A lysine sitting beside a cysteine in a surface loop is the landmark of this site on a heavy-metal-associated domain-containing protein from Bacillota. Around it lie more lysines, some glutamates and a patch of valines on the strands. The binder is an antibody Fv.

Target sequence: MKKKVVVVGMKCENCAKHIKEAISNVEGVTSADINISNKSVIVETNTEVSDEAIKLAVNSEKYKVVEIETI

Starting design: VH: QVQLVQSGAEVKKPGSSVKVSCKASGGTFSKYWIHWVRQAPGQGLEWMGGIDPDTGGADYNQRFKGRVTITADESTSTAYMELSSLRSEDTAVYYCARETKLYGPLFYVGYWGQGTLVTVSS VL: DIVMTQTPLSLSVTPGQPASISCRSSQSLYVYGDINRLHWYLQKPGQSPQLLIYFASNRDSGVPDRFSGSGSGTDFTLKISRVEAEDVGVYYCMQGTFFPYTFGQGTKLEIK

The predicted pose of the binder on its target:
């Protein structure tokens, strides 16, 4: 299963690394691939992973998930 | 009140290095990116790079590839920019600038230091 | 890198008359779910840049209401409804959406 996660606040490669690590630590996530140019992450899962789990992992003072789309 | 105070003007020889400081006051130093922007005489503004003082992570304009190092010291609320292998083309006013926040992740560059003139002459 | 193009590069304005400065980006500054991260700065003679407008249309604290910003995506405009002598300087747009942050070339405003 794949999800496209759009994140506001991701301005740099260091930001991307943080977000990738946070999403990769969510149970059931098998990969997280950053696209800096459209501020998104392609998340692959081997089990059902809730949108709220992804939001909880990413949202902070610096970052906010604004869309999650199953693709 | 947010204030950014930079170190004084410097005269340098080609091939040397310069390190400019930027002391921030008024607010939590670690919450806001510090950016460095330069302006050659009679020219426009050029972003050099920036640092997140919270993580120490810096990002650079590739135009300066390997010549710029940006660091931050939270204990003194001071950011630094070091430019190495100086050339005459590096003669410019160097500004530090701090982000501020509207709300949530909506940050923008809102405050500027007074500028530091670096003159590179042989 | 995103190229920011300002027009005109120079303005000579009679006091009390309006002025308009255009800023165009080589790609959209709007990312879905976000905001246009386009900012305007004024650099008065001998001074550091100072923020005028952030996120395309929001005036910074203390900026007179004769300054207004508009636009989205790739096309942005700064307007001064009535130019005053204190408005002399160089105006820069800057995009804050993608690193490297980039500035327009600047628009020099003079009083004629």
């Amino acid at each position: 299963m794949k999800k496209k996660v759009v994140v506001v606040g991701m301005k740099c490669e260091n930001c991307a690394k943080h977000i990738k690590e946070a999403i990769s630590n969510v149970e059931g996530v098998t990969s997280a691939d950053i696209n800096i140019s459209n501020k998104s992450v392609i998340v692959e899962t081997n089990t059902e992973v809730s949108d709220e789990a992804i939001k909880l992992a990413v949202n902070s003072e610096k970052y906010k998930v604004v869309e999650i789309e199953t693709i | 009140q947010v204030q950014l105070v930079q170190s004084g003007a410097e005269v340098k020889k080609p091939g040397s290095s310069v390190k400019v400081s930027c002391k921030a006051s008024g607010g939590t130093f670690s919450k806001y990116w510090i950016h460095w922007v330069r302006q050659a005489p009679g020219q426009g503004l050029e972003w050099m790079g920036g640092i997140d003082p919270d993580t120490g992570g810096a990002d650079y304009n590739q135009r300066f590839k390997g010549r710029v190092t940006i660091t931050a010291d939270e204990s003194t609320s001071t950011a630094y920019m070091e430019l190495s292998s100086l050339r005459s083309e590096d003669t410019a006013v160097y500004y530090c600038a701090r982000e501020t926040k509207l709300y949530g992740p909506l940050f923008y560059v809102g405050y500027w230091g007074q500028g530091t003139l670096v003159t590179v002459s042989s | 890198d995103i190229v920011m193009t300002q027009t005109p590069l120079s303005l000579s304005v009679t006091p009390g008359q309006p002025a308009s400065i255009s800023c165009r980006s080589s790609q959209s500054l709007y990312v879905y779910g976000d905001i246009n991260r386009l900012h305007w700065y004024l650099q008065k003679p001998g001074q550091s840049p100072q923020l005028l407008i952030y996120f395309a249309s929001n005036r910074d604290s203390g900026v007179p209401d004769r300054f207004s910003g508009s636009g989205s995506g790739t096309d942005f405009t700064l307007k001064i409804s009535r130019v005053e002598a204190e408005d002399v300087g160089v105006y820069y747009c800057m995009q804050g959406t993608f690193f490297p942050y980039t500035f327009g070339q600047g628009t020099k405003l003079e009083i004629k």

Every structure and outcome here is computed, with a model's score for the interface standing in for measurement. Numbering runs sequentially along each chain. Binder residues are marked VH or VL, and unmarked residues belong to the target.

At the start, VH Glu99 forms a salt bridge with the landmark, Lys11, while VH Trp33 and VL Phe99 rest against Lys11 and Cys12. VH Asp52 and VH Asp54 pair with Lys62, and the VL loops reach Ser37, Asn38 and Lys39.

## Step 1: VH position 105

What does VH p.Pro105Met do in CDR-H3?

Result: The swap is inferior by the score, and the starting design remains the current lead. The proline lies against Val8 and Lys64, whereas the methionine variant cannot be placed reliably. Proline restricts the backbone, so removing it may loosen the loop in this setting.

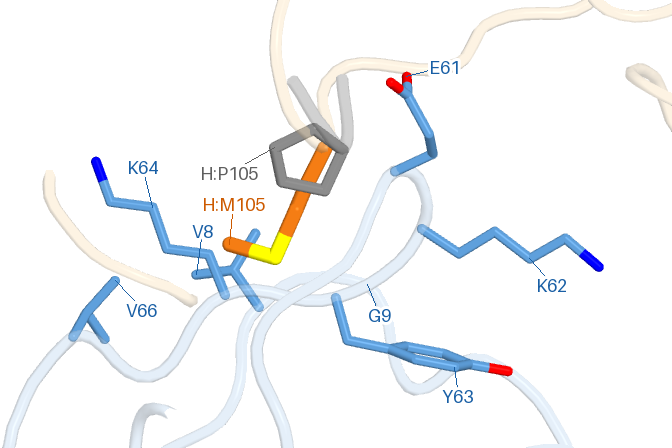
VH p.Pro105Met overlaid on the earlier pose, with the old side chain gray, the new one orange and target residues, including Val8 and Lys64, blue. In every panel, a dashed line is a polar contact in that particular model; the description keeps to bonds found in a majority of the models.

## Step 2: VL positions 33 and 37

How does CDR-L1 respond to VL p.Gly33Glu + p.Arg37Pro?

Result: The pair is predicted to be advantageous and is carried forward. The glycine grazes Val8 and Val66, and the arginine Val8 and Gly9, but neither replacement keeps a steady contact. Elsewhere, VH Trp33 shifts from Lys11 and Cys12 to Lys62, and VL Tyr32 loses its hydrogen bond to Glu67. A more negative loop may suit this lysine-rich site, though neither swap can be credited alone.

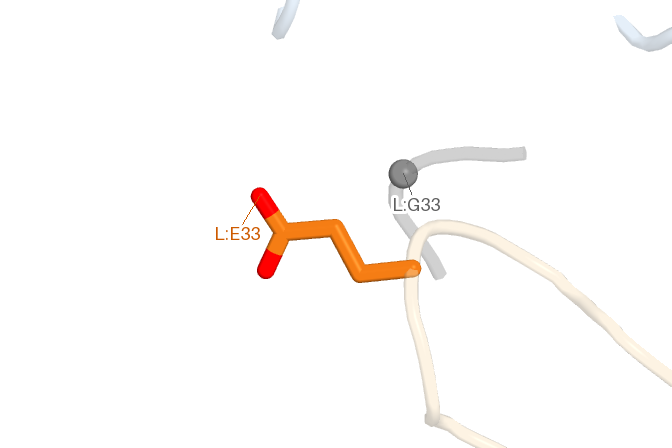
VL p.Gly33Glu, with the old binder overlaid on the new pose and no target residue near enough to draw.

## Step 3: VL position 96

Is there room in CDR-L3 for VL p.Gly96Thr?

Result: This variant is inferior to the current lead by the score and is set aside. Both residues merely brush Lys11, and VH Trp33 loses its contact with Lys62. The local contacts explain little, though a branched side chain may disturb a loop shape that glycine allows.

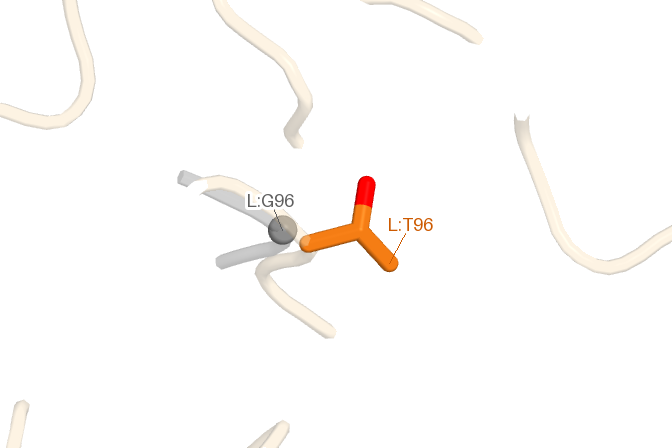
VL p.Gly96Thr, with no target residue close enough to show.

## Step 4: VL position 99

What follows when VL p.Phe99Asp puts an acid in CDR-L3?

Result: The swap is predicted to be severely damaging and is dropped. The phenylalanine lies against Cys12, and its backbone hydrogen-bonds to the backbone of Lys11. With aspartate, no dependable pose emerges. An acid near a lysine can look attractive, but this position seems to need a nonpolar ring.

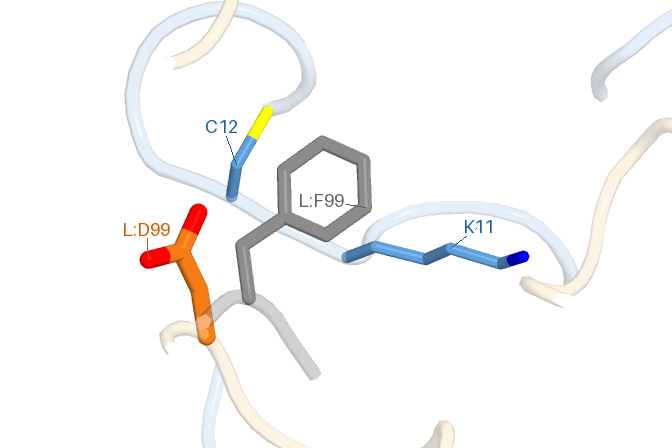
VL p.Phe99Asp overlaid on the earlier pose, beside target Lys11 and Cys12.

## Step 5: VH position 59 and VL position 101

How do VH p.Asp59Gly + VL p.Tyr101Phe fare together?

Result: They are far inferior by the score, and neither is kept. In CDR-H2, VH Asp59 touches Cys12 and Asn14 and hydrogen-bonds to the latter. In CDR-L3, VL Tyr101 rests on Lys11 and hydrogen-bonds to it. The variant has no reliable placement. Both swaps remove hydrogen-bonding groups, so either or both could be responsible.

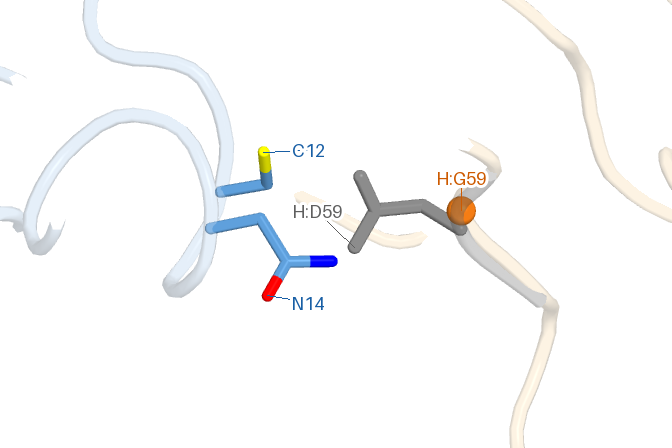
VH p.Asp59Gly overlaid on the earlier pose, near target Cys12 and Asn14.

## Step 6: VL position 101

Can an aliphatic side chain serve here, as in VL p.Tyr101Leu?

Result: Leucine is predicted to be highly damaging, so tyrosine stays. The tyrosine's packing and hydrogen bond with Lys11 give way to an uncertain pose. Leucine has neither the flat ring nor the hydroxyl, which suggests that hydrophobicity alone is not enough.

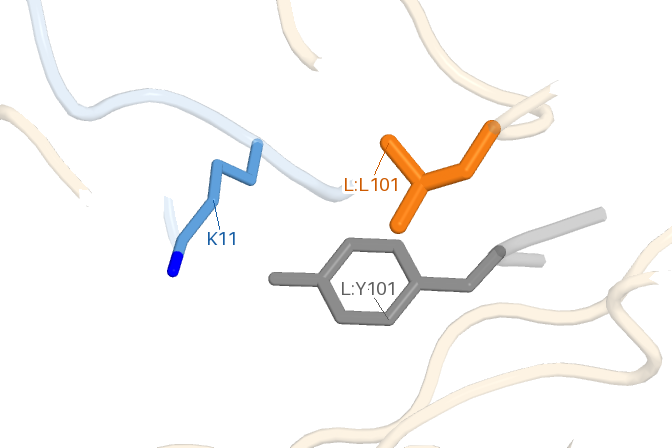
VL p.Tyr101Leu beside target Lys11.

## Step 7: VL position 99

What difference does the added hydroxyl of VL p.Phe99Tyr make?

Result: By the score the variant is far inferior, and it is discarded. Phenylalanine offers a backbone bond to Lys11 and contact with Cys12, while tyrosine leaves the complex without a trustworthy pose. Taken with the aspartate outcome, this suggests a snug, nonpolar spot with no place for a polar group.

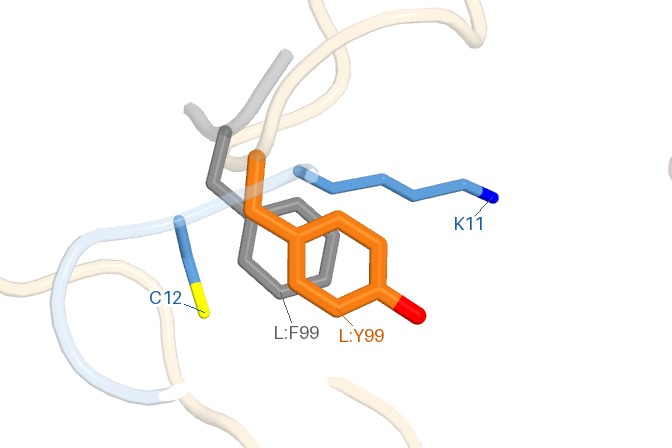
VL p.Phe99Tyr with target Lys11 and Cys12.

## Step 8: VL position 37

What happens when VL p.Pro37Tyr brings an aromatic ring into CDR-L1?

Result: The swap is superior by the score and joins the current lead. Proline has no lasting target contact, and tyrosine only skims Val8. Elsewhere, VH Trp33 returns from Lys62 to Lys11, VL Phe99 settles against Lys11, and VH Asp54 gains a salt bridge with Lys62, although VH Asp59 loses its hydrogen bond to Asn14. The benefit may therefore come from how the whole Fv sits.

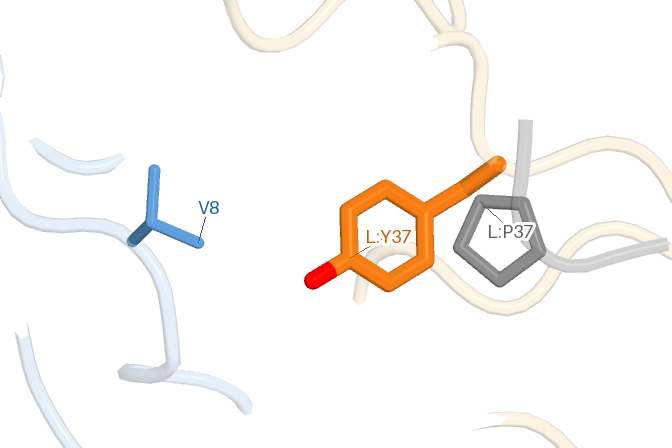
VL p.Pro37Tyr near target Val8.

## Step 9: VH position 59

Does CDR-H2 accept the nonpolar swap VH p.Asp59Val?

Result: It is predicted to be strongly damaging, and aspartate is retained. In the current lead the aspartate simply leans on Cys12, yet the valine variant cannot be positioned with confidence. That contact hardly explains so large an effect. The acid's charge or shape may matter.

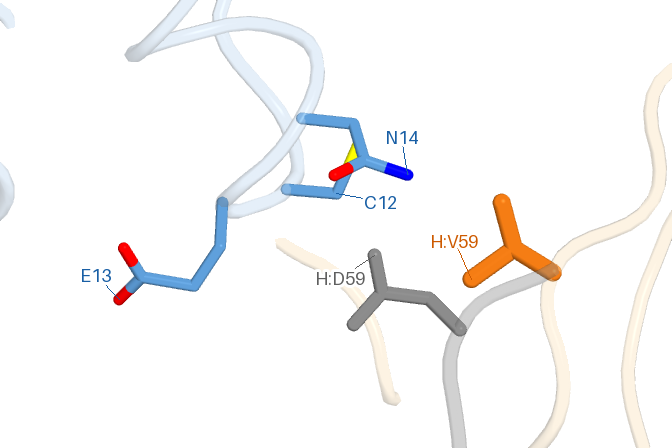
VH p.Asp59Val with target Cys12, Glu13 and Asn14.

## Step 10: VH position 55

What comes of adding another acid to CDR-H2 with VH p.Thr55Asp?

Result: This swap is predicted to be advantageous and is kept. Threonine only grazes Lys62, whereas aspartate hydrogen-bonds to Asn14. Lys11 also changes partners, gaining VL Tyr37, VL Tyr101 and the backbone of VL Gly96 while losing VH Trp33 and its salt bridge with VH Glu99. The new bond and extra negative charge near Lys62 plausibly both help.

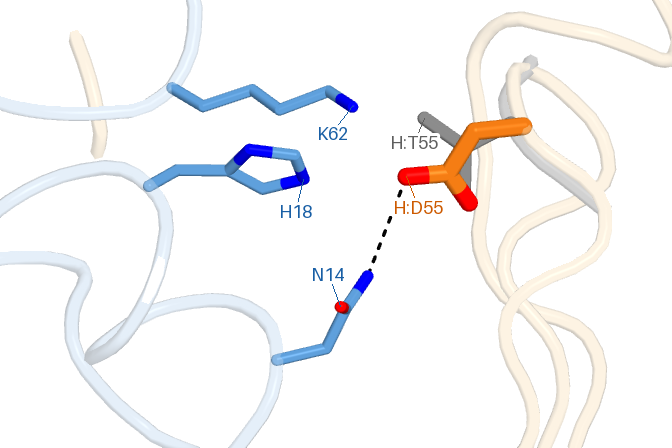
VH p.Thr55Asp among target Asn14, His18 and Lys62.

## Step 11: VL position 97

How does VL p.Thr97Leu play out in CDR-L3?

Result: The variant is far inferior by the score and is not adopted. The threonine's backbone hydrogen-bonds to Lys39, but leucine makes only glancing contact with Lys39 and Lys11. The neighboring VL Gly96 loses its bond to Lys11 too, although VH Glu99 regains its salt bridge. The threonine side chain may hold the backbone in position for these bonds.

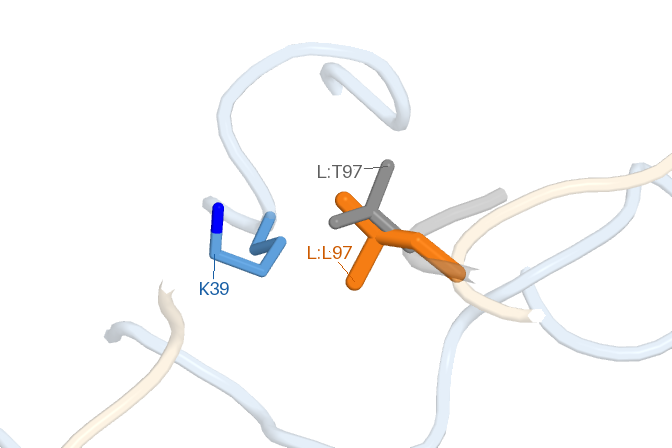
VL p.Thr97Leu beside target Lys39.

## Step 12: VH position 52

What is the effect of VH p.Asp52His in CDR-H2?

Result: Histidine is predicted to be damaging, so the current lead stands. The aspartate's salt bridge with Lys62 becomes simple packing. VH Asp54 also loses its bridge to Lys62, while VH Asp55 gains one. A mostly neutral ring probably matches this lysine less well than a carboxylate does.

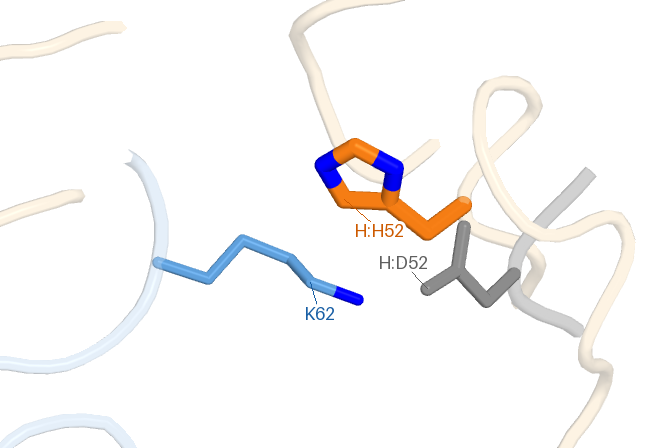
VH p.Asp52His next to target Lys62.

## Step 13: VH position 105

How does VH p.Pro105Met fare on the current lead?

Result: Here it is superior by the score and is carried forward. Proline touches Val8, Tyr63 and Lys64, and the longer, flexible methionine keeps these while reaching Glu61 and Lys62. Salt bridges also form from VH Asp55 to Lys62 and from VH Glu99 to Lys11. Since the same swap is inferior in step 1, the swaps adopted in between presumably seat the Fv so that methionine's reach becomes useful.

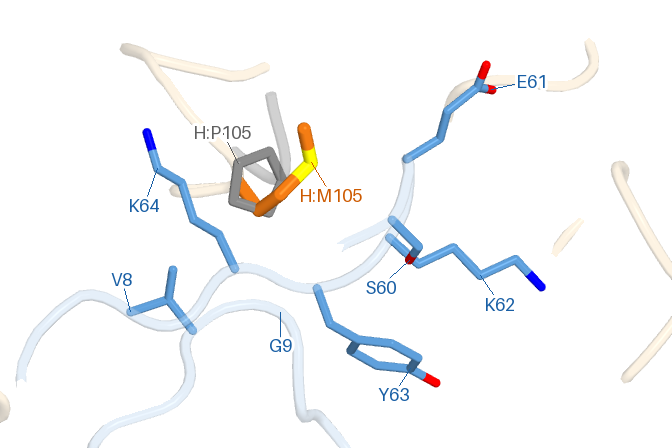
VH p.Pro105Met with target Val8, Gly9 and the stretch from Ser60 to Lys64.

## Step 14: VL position 101

Does a smaller polar residue suit CDR-L3, as in VL p.Tyr101Asn?

Result: The swap is predicted to be very damaging and is left behind. Tyrosine now only brushes Lys11, and asparagine makes no stable target contact. So small a change does not explain the outcome. Together with the leucine variant, it hints that the ring supports the binder's own structure.

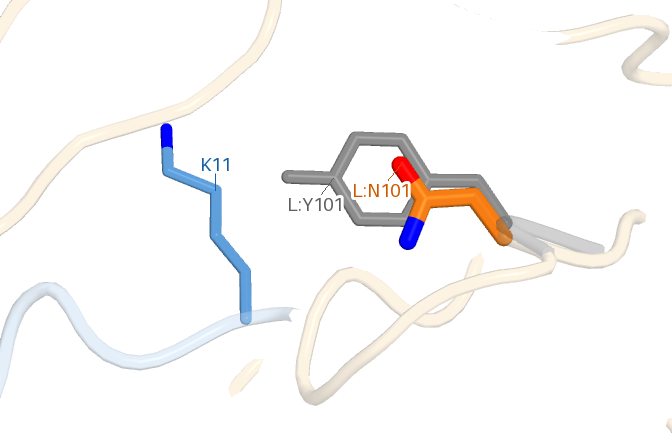
VL p.Tyr101Asn near target Lys11.

## Step 15: VH position 106

What does VH p.Leu106Thr do to CDR-H3?

Result: Threonine is far inferior by the score, and leucine stays. Leucine sits against Val8, which threonine scarcely reaches. VH Met105 also loses Tyr63, VH Phe107 loses Lys11, and VH Asp54 loses its bridge to Lys62, though VL Tyr32 picks up Val6. A short, polar side chain seems a poor match for the valine patch.

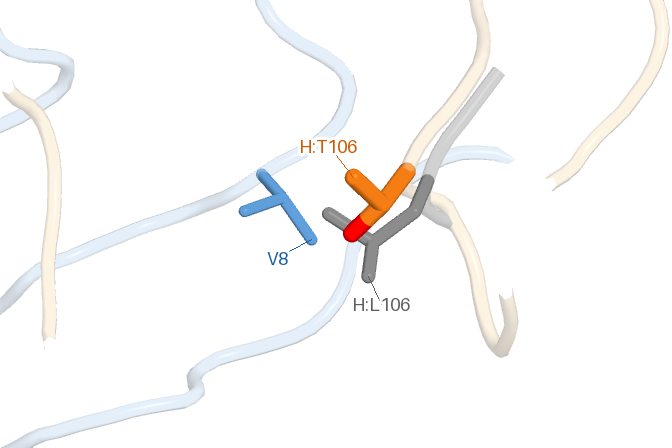
VH p.Leu106Thr beside target Val8.

## Step 16: VH position 106

And what of leucine's isomer, in VH p.Leu106Ile?

Result: It is predicted to be severely damaging and is not kept. Isoleucine fails to hold leucine's contact with Val8, while VH Met105 comes away from Val8 and VH Phe107 from Lys11. Isoleucine and threonine both branch next to the backbone, so shape may matter more here than polarity.

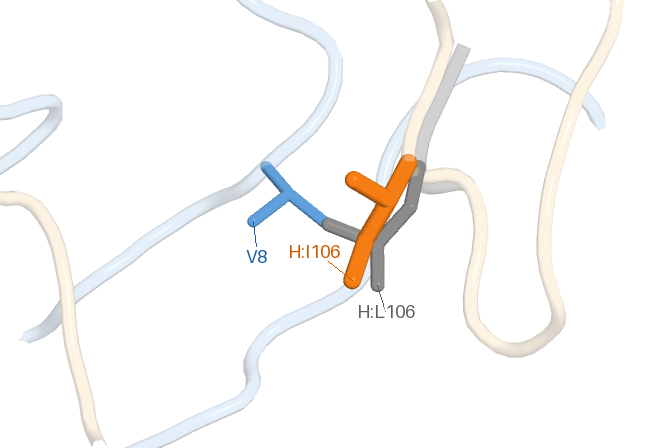
VH p.Leu106Ile with target Val8.

## The overall best design

The design from step 13 ranks best. It is far superior to the start by the score, and its interface is predicted with confidence. Relative to the start, it carries VH p.Thr55Asp + p.Pro105Met and VL p.Gly33Glu + p.Arg37Tyr.

Final design: VH: QVQLVQSGAEVKKPGSSVKVSCKASGGTFSKYWIHWVRQAPGQGLEWMGGIDPDDGGADYNQRFKGRVTITADESTSTAYMELSSLRSEDTAVYYCARETKLYGMLFYVGYWGQGTLVTVSS VL: DIVMTQTPLSLSVTPGQPASISCRSSQSLYVYEDINYLHWYLQKPGQSPQLLIYFASNRDSGVPDRFSGSGSGTDFTLKISRVEAEDVGVYYCMQGTFFPYTFGQGTKLEIK

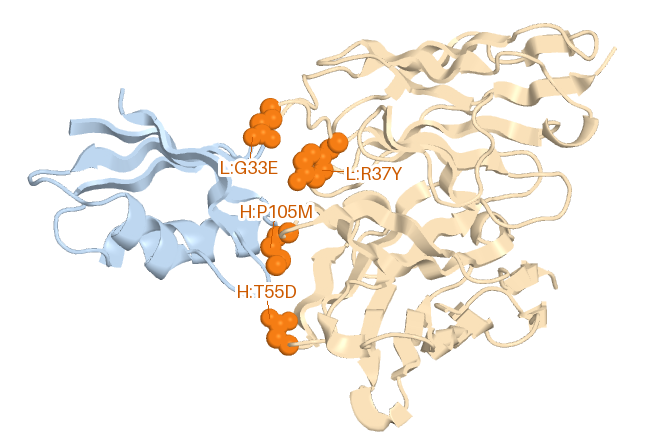
The whole final complex, with the target pale blue, the binder pale orange and side chains that differ from the start as orange spheres.

Around Lys11 and Cys12, the predictions favor aromatic side chains. VL Phe99 contacts both, while VH Trp33, VH Phe107 and VL Phe98 lie against the lysine and VH Glu99 meets its charge. At Lys62 they favor acids, at VH positions 52, 54 and 55. Over Val8 they favor nonpolar side chains of a particular shape: VH Leu106 and, with the other retained swaps in place, VH Met105. Lys39 takes a backbone hydrogen bond from VL Thr97 and packing from VL Tyr37.

The predictions also favor keeping VH Asp59, VL Gly96 and VL Tyr101, however modest their direct contacts. They argue against polar groups at VL position 99, losing the acid at VH position 52, leucine at VL position 97, and branching next to the backbone at VH position 106.